# Fitting a nanobody to ribosomal protein L29

How can a binder hold on to a surface where greasy side chains lie among polar and charged ones? It must cover the former without burying the latter unpartnered. That is the problem posed by this largely helical site on 50S ribosomal protein L29, from a bacterium of the candidate phyla.

Target sequence: MADGILSLQELERSRRQHIRELKLIERMTDEQFEIFKKNFSLGVCDPKIRRREAIEVLKSMILTNLSLQRQKETQSG

Starting nanobody: DVQLQASGGGSVQAGGSLRLSCVASQNIQSFFFLGWYRQVPGSQRERVALIGRYPIISAGSVEGRFTISRDNAKNSIYLQMNNLKPEDSAVYYCRAFGGRSYWGQGTQVTVSS

Every structure and outcome here comes from computer prediction, and no binding has been measured. Numbering runs sequentially along each chain rather than following an antibody scheme. Each design is made from the running best and compared with it. Replaced residues always belong to the binder, and the residues they touch belong to the target.

## The target's N-terminal loop

Gln26, in the binder's CDR1 loop, only grazes Ile5. What does Gln26 to Phe do? Predicted binding is much weaker, and the model can no longer place the binder reliably. So faint an original contact does little to explain this.

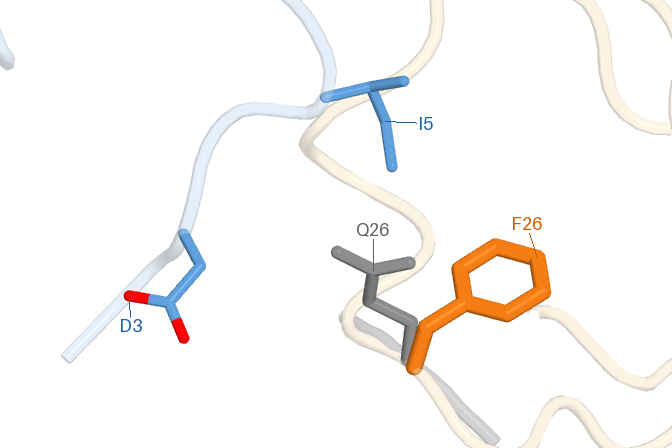
Gln26 to Phe, overlaid on the earlier pose near Asp3 and Ile5, with the old side chain gray, the new one orange and target residues blue. Throughout, dashed lines are the polar contacts of just the one model drawn; a bond that most other predictions lack is treated as absent in the text.

Gly98, in CDR3, brushes Ile5 and Leu6. How does Gly98 to Ala fare? It ranks higher and becomes the running best. Ala98 rests against Ile5, as the binder's Ser30 now does too. The methyl group probably adds a little nonpolar contact while restricting a flexible backbone.

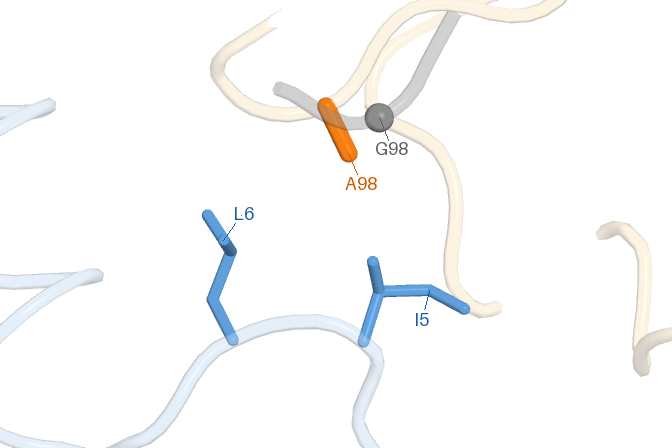
Gly98 to Ala, with the target's Ile5 and Leu6.

Phe31 of CDR1 lies against Ile5, while Gly99 of CDR3 hardly reaches Leu6. What follows from pairing Phe31 to Met with Gly99 to Asp? The pair is predicted to destabilize the complex greatly, leaving no dependable pose. Losing the flat ring against Ile5 may be costly, but this design cannot separate the two effects.

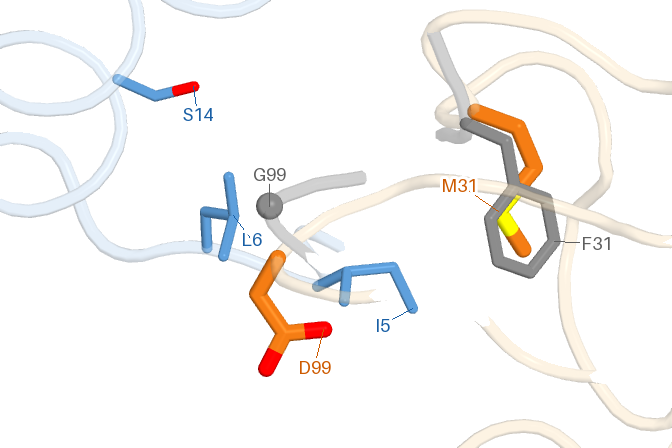
Phe31 to Met and Gly99 to Asp, overlaid on the earlier pose near the target's Ile5, Leu6 and Ser14.

## Aromatic rings against the helices

Phe33 of CDR1 covers the hydrophobic Val57 and Met61. What happens with Phe33 to Trp? The modelled interface deteriorates sharply, and the binder's position becomes uncertain. The larger indole may not fit the space that a phenyl ring occupies.

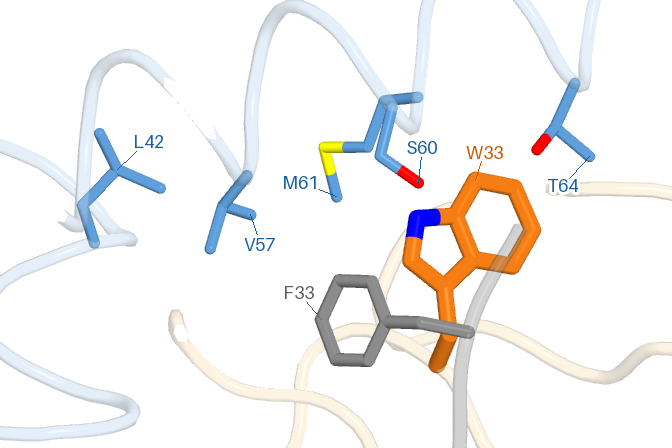
Phe33 to Trp, with the target's Leu42, Val57, Ser60, Met61 and Thr64.

Phe32 of CDR1 nestles among Leu6, Leu11, Ser14, His18, Met61, Asn65 and Leu68. Tyr54 of CDR2 lies along Ser60, Leu63 and Thr64, and its backbone hydrogen-bonds to Ser60. How do Phe32 to Ile and Tyr54 to Leu perform together? They rank far lower, with no convincing pose. Branched aliphatic groups probably cover less of this surface than rings do, though either replacement could be responsible.

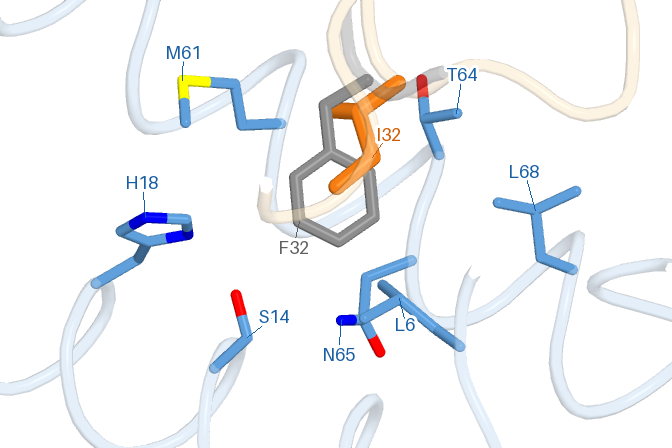
Phe32 to Ile, with target residues including Leu6, His18, Met61 and Asn65.

What about Phe32 to Tyr alone, in that same pocket? It is predicted to strengthen binding and is carried forward. The ring still meets Leu6, His18, Met61 and Asn65, trades Leu11 and Leu68 for Thr64, and gains hydrogen bonds to Ser14 and Asn65. A hydroxyl seems to suit a pocket that offers polar partners among its greasy walls.

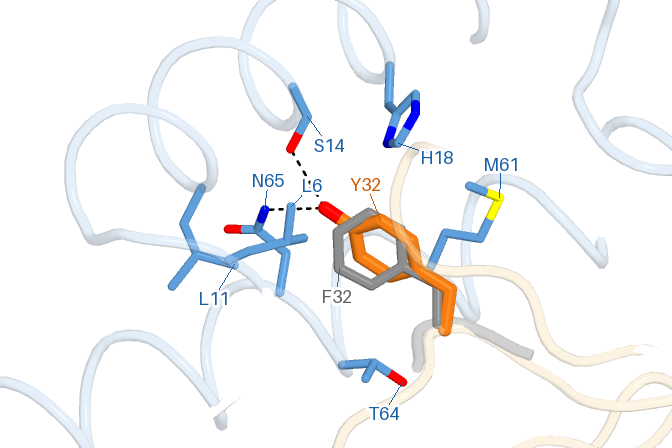
Phe32 to Tyr, with target residues including Ser14, His18, Met61 and Asn65.

## CDR2 and the rim of the site

Arg53 of CDR2 leans on Thr64 and hydrogen-bonds to Ser67. What is the effect of Arg53 to Met? Predicted binding is weaker. Methionine only skims those residues, and the binder's Ser58 loses contact with the target's Glu53. In this pose, a polar tip likely serves the hydroxyl-bearing patch better than a thioether does.

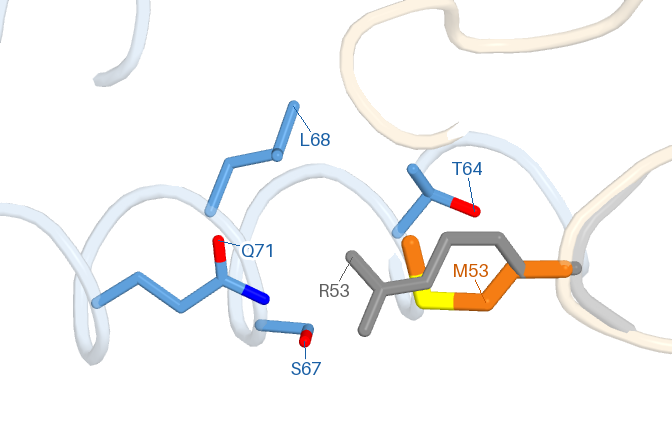
Arg53 to Met, with the target's Thr64, Ser67, Leu68 and Gln71.

Ser30 of CDR1 sits against Ile5. Does Ser30 to Asp make a difference? The ranking is essentially unchanged, so serine stays. Aspartate keeps the Ile5 contact, and elsewhere the binder's Arg95 reaches the target's Val44. The new charge probably remains exposed to water.

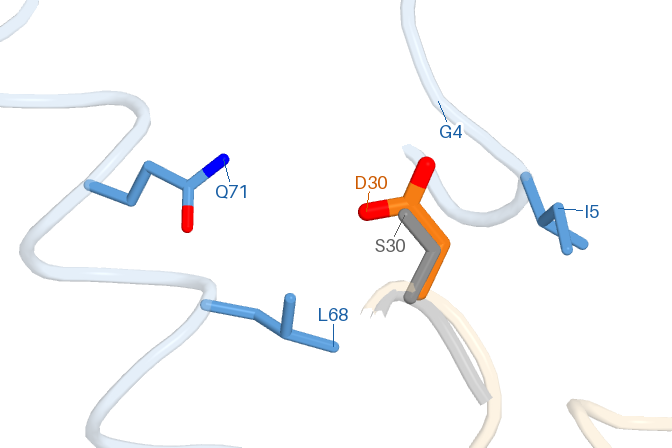
Ser30 to Asp, with the target's Gly4, Ile5, Leu68 and Gln71.

Ser58 of CDR2 touches Glu53 and hydrogen-bonds to Glu56, whereas Gly99 now has no lasting contact. What comes of Ser58 to Tyr with Gly99 to Asp? The modelled interface improves, making this the running best. Yet Tyr58 has no steady partner, and Asp99 merely grazes Ile5 and Leu6.

The pose shifts, however. The binder's Arg53 gives up its bond to Ser67, meets Leu63 and forms a backbone hydrogen bond to Ser60. The binder's Tyr54 loses its own bond to Ser60 and its Thr64 contact, but bonds to the backbone of Glu56. This reseating may account for the gain, which cannot be assigned to either replacement. Asp99 is evidently tolerable here, casting suspicion on Met31 in the earlier pair.

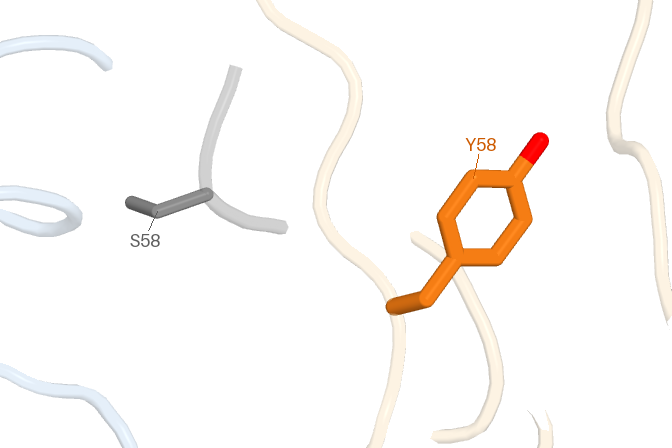
Ser58 to Tyr, with the old binder overlaid on the new pose and no target residue near enough to draw.

Ile57 of CDR2 presses on Glu53. Where does Ile57 to Asn lead? The design ranks much lower. Asparagine only brushes the target's Val57, and the pose moves, breaking the binder's contacts from Val2 to Ile5, Phe33 to Leu42 and Arg53 to Ser60. Isoleucine's branched, nonpolar shape may brace the loop, even beside a charged neighbour.

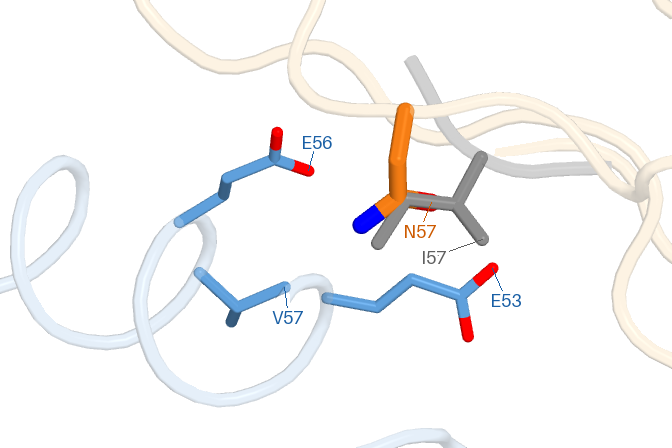
Ile57 to Asn, with the target's Glu53, Glu56 and Val57.

Tyr54 now hydrogen-bonds to Glu56 and lies across Lys59, Ser60 and Leu63, while Pro55 rests on Glu56 and Ser60. How does the complex respond to Tyr54 to Phe plus Pro55 to Thr? They are predicted to weaken binding substantially. Phe54 touches Leu63 and Thr64 without bonding to Glu56, Thr55 retains only Ser60, and the binder's Arg53 lets go of Ser60 and Leu63. The missing hydroxyl, the loss of proline's rigidity, or both could be the cause.

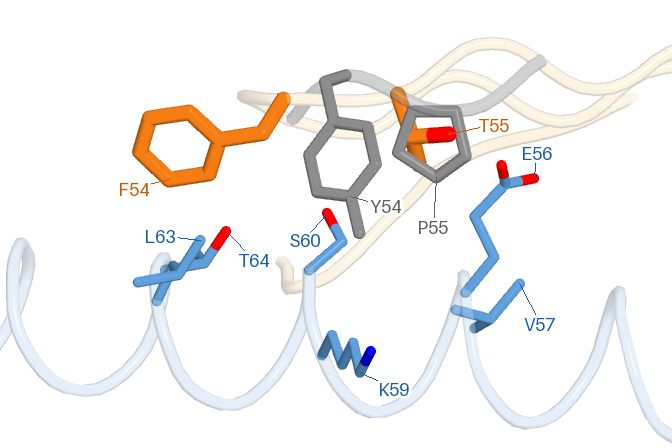
Tyr54 to Phe and Pro55 to Thr, with target residues including Glu56, Ser60 and Leu63.

Ser30 still adjoins Ile5, so what does Ser30 to Ile bring? Predicted binding stays about level, and the replacement is not kept. Ile30 touches Gly4 as well as Ile5, and the binder's Tyr102 also reaches Ile5. With polar, charged and greasy residues performing alike, this looks like a permissive edge.

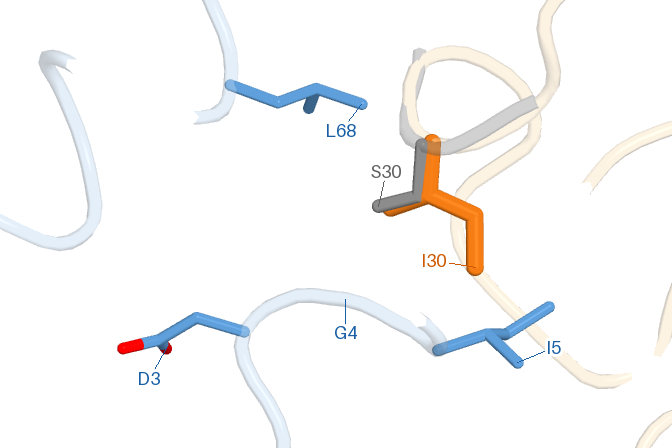
Ser30 to Ile, with the target's Asp3, Gly4, Ile5 and Leu68.

## The helical face from Val57 to Asn65

Tyr32 sits among Leu6, His18, Met61 and Thr64 and hydrogen-bonds to Ser14 and Asn65. In the shifted pose, what does Tyr32 to Phe do? It is predicted to destabilize the complex. The ring keeps its packing and regains Leu11, but the hydrogen bonds vanish. A new salt bridge from the binder's Glu46 to the target's Lys48 does not compensate, which supports a real role for the hydroxyl.

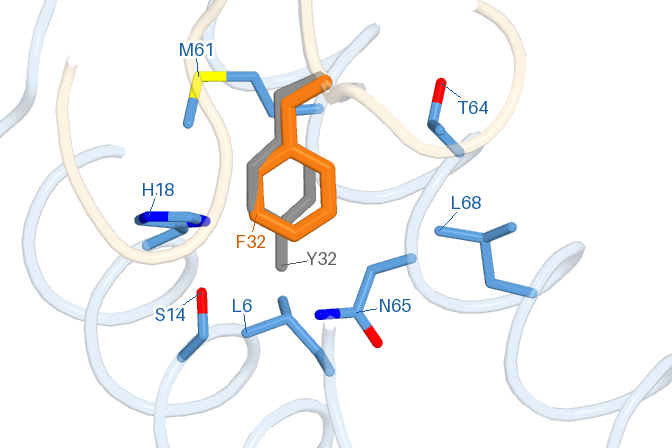
Tyr32 to Phe, with target residues including Ser14, His18, Met61 and Asn65.

Gly52 of CDR2 makes only faint contact with Ser60. What if Gly52 to Pro accompanies Tyr32 to His in the pocket just described? Predicted binding is far weaker. His32 keeps Met61 and its bond to Asn65 but loses the rest of the pocket. Pro52 settles against Ser60, while the binder's Tyr54 loses its bonds to Glu56. Histidine may be too short, or proline may distort CDR2; the two remain entangled.

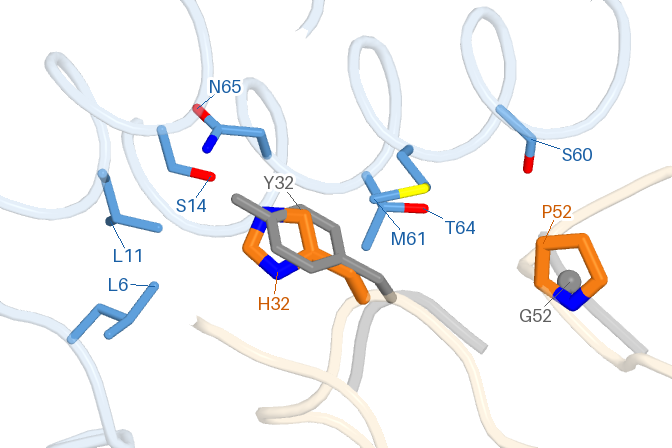
Tyr32 to His and Gly52 to Pro, with target residues including Ser14, Ser60, Met61 and Asn65.

Phe33 now lies against Leu42, Val57 and Met61. How is Phe33 to Tyr received? It ranks far lower, and no trustworthy pose emerges. Like tryptophan, tyrosine adds both bulk and a polar group, which this snug, greasy patch apparently cannot accommodate.

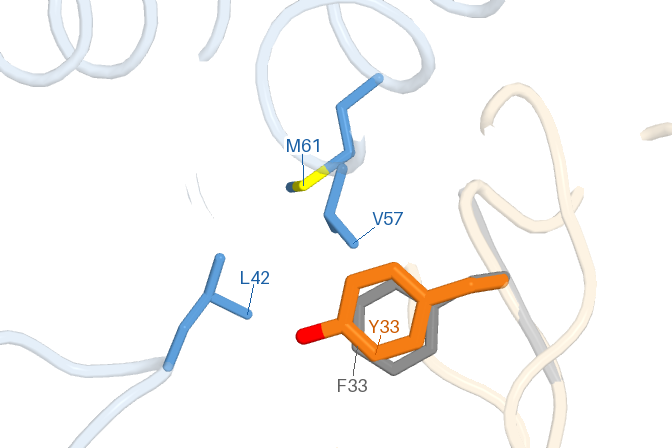
Phe33 to Tyr, overlaid on the earlier pose beside the target's Leu42, Val57 and Met61.

With Ile57 still resting on Glu53, what does the isomeric replacement Ile57 to Leu do? The modelled interface deteriorates. Leucine keeps that contact, and the binder's Tyr37 and Arg95 gain hydrogen bonds to the target's backbone around Val44. But the binder's Phe33 leaves Leu42, and its Tyr54 no longer bonds to Glu56. Leucine costs less than asparagine, suggesting that both greasiness and isoleucine's particular branching matter.

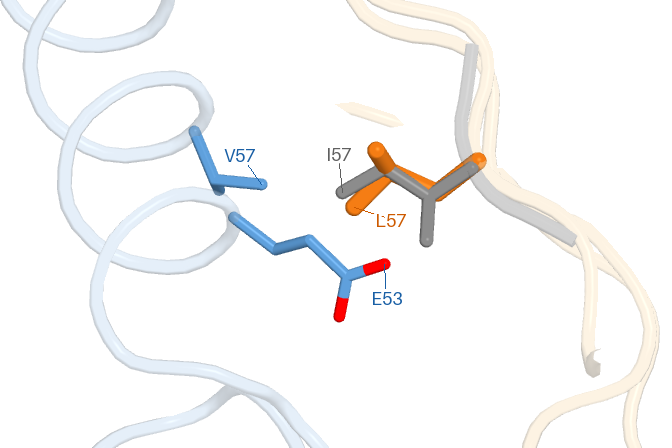
Ile57 to Leu, with the target's Glu53 and Val57.

Leu50 of CDR2 contacts the target's Val57. What results from Leu50 to Phe? It is predicted to weaken binding greatly. The ring still touches Val57, so the contacts offer no clear explanation, although crowding is possible.

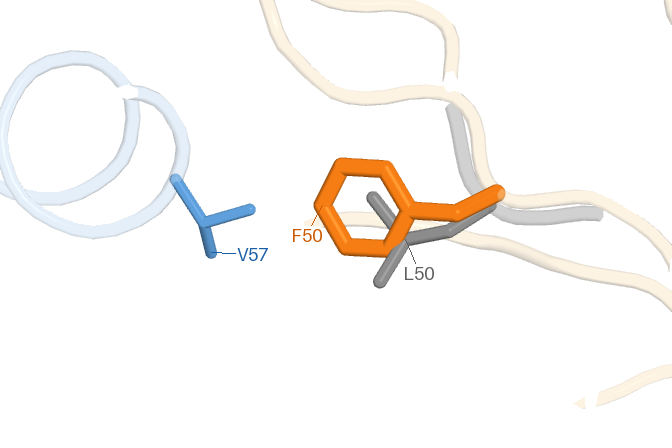
Leu50 to Phe, with the target's Val57.

## What this target wants

The best design combines Phe32 to Tyr, Ser58 to Tyr, Gly98 to Ala and Gly99 to Asp. It ranks far higher than the starting nanobody, and its interface is predicted with confidence.

Final nanobody: DVQLQASGGGSVQAGGSLRLSCVASQNIQSFYFLGWYRQVPGSQRERVALIGRYPIIYAGSVEGRFTISRDNAKNSIYLQMNNLKPEDSAVYYCRAFADRSYWGQGTQVTVSS

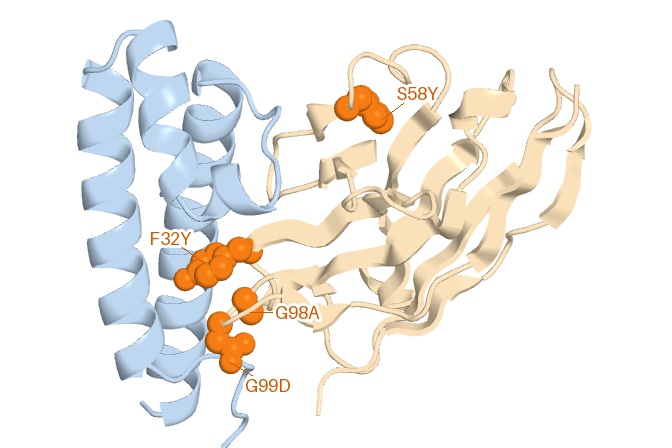
The whole final complex, with the target pale blue, the binder pale orange and side chains that differ from the start as orange spheres.

At the core, the predictions favor a tyrosine at binder position 32, combining ring packing with hydrogen bonds to the target's Ser14 and Asn65. Beside it they favor a plain phenylalanine at 33, over Leu42, Val57 and Met61. The target's Ile5 is covered by the binder's Phe31 and the small Ala98, while position 30 accepts varied chemistry.

In CDR2, the favored arrangement keeps Leu50 and Ile57, with Arg53, Tyr54 and Pro55 along the target's helix from Glu56 to Leu63. Tyr58 and Asp99 are supported only as a pair. The binder's Phe97 on Met61, and its Arg47 in salt bridges with Asp46 and Glu53, remain untested.

The predictions argue against larger or more polar rings at 33, phenylalanine at 26 or 50, methionine at 53, and even a close substitute for isoleucine at 57. Above all, they favor matching the shape of each greasy patch and placing hydroxyls where the target offers a partner.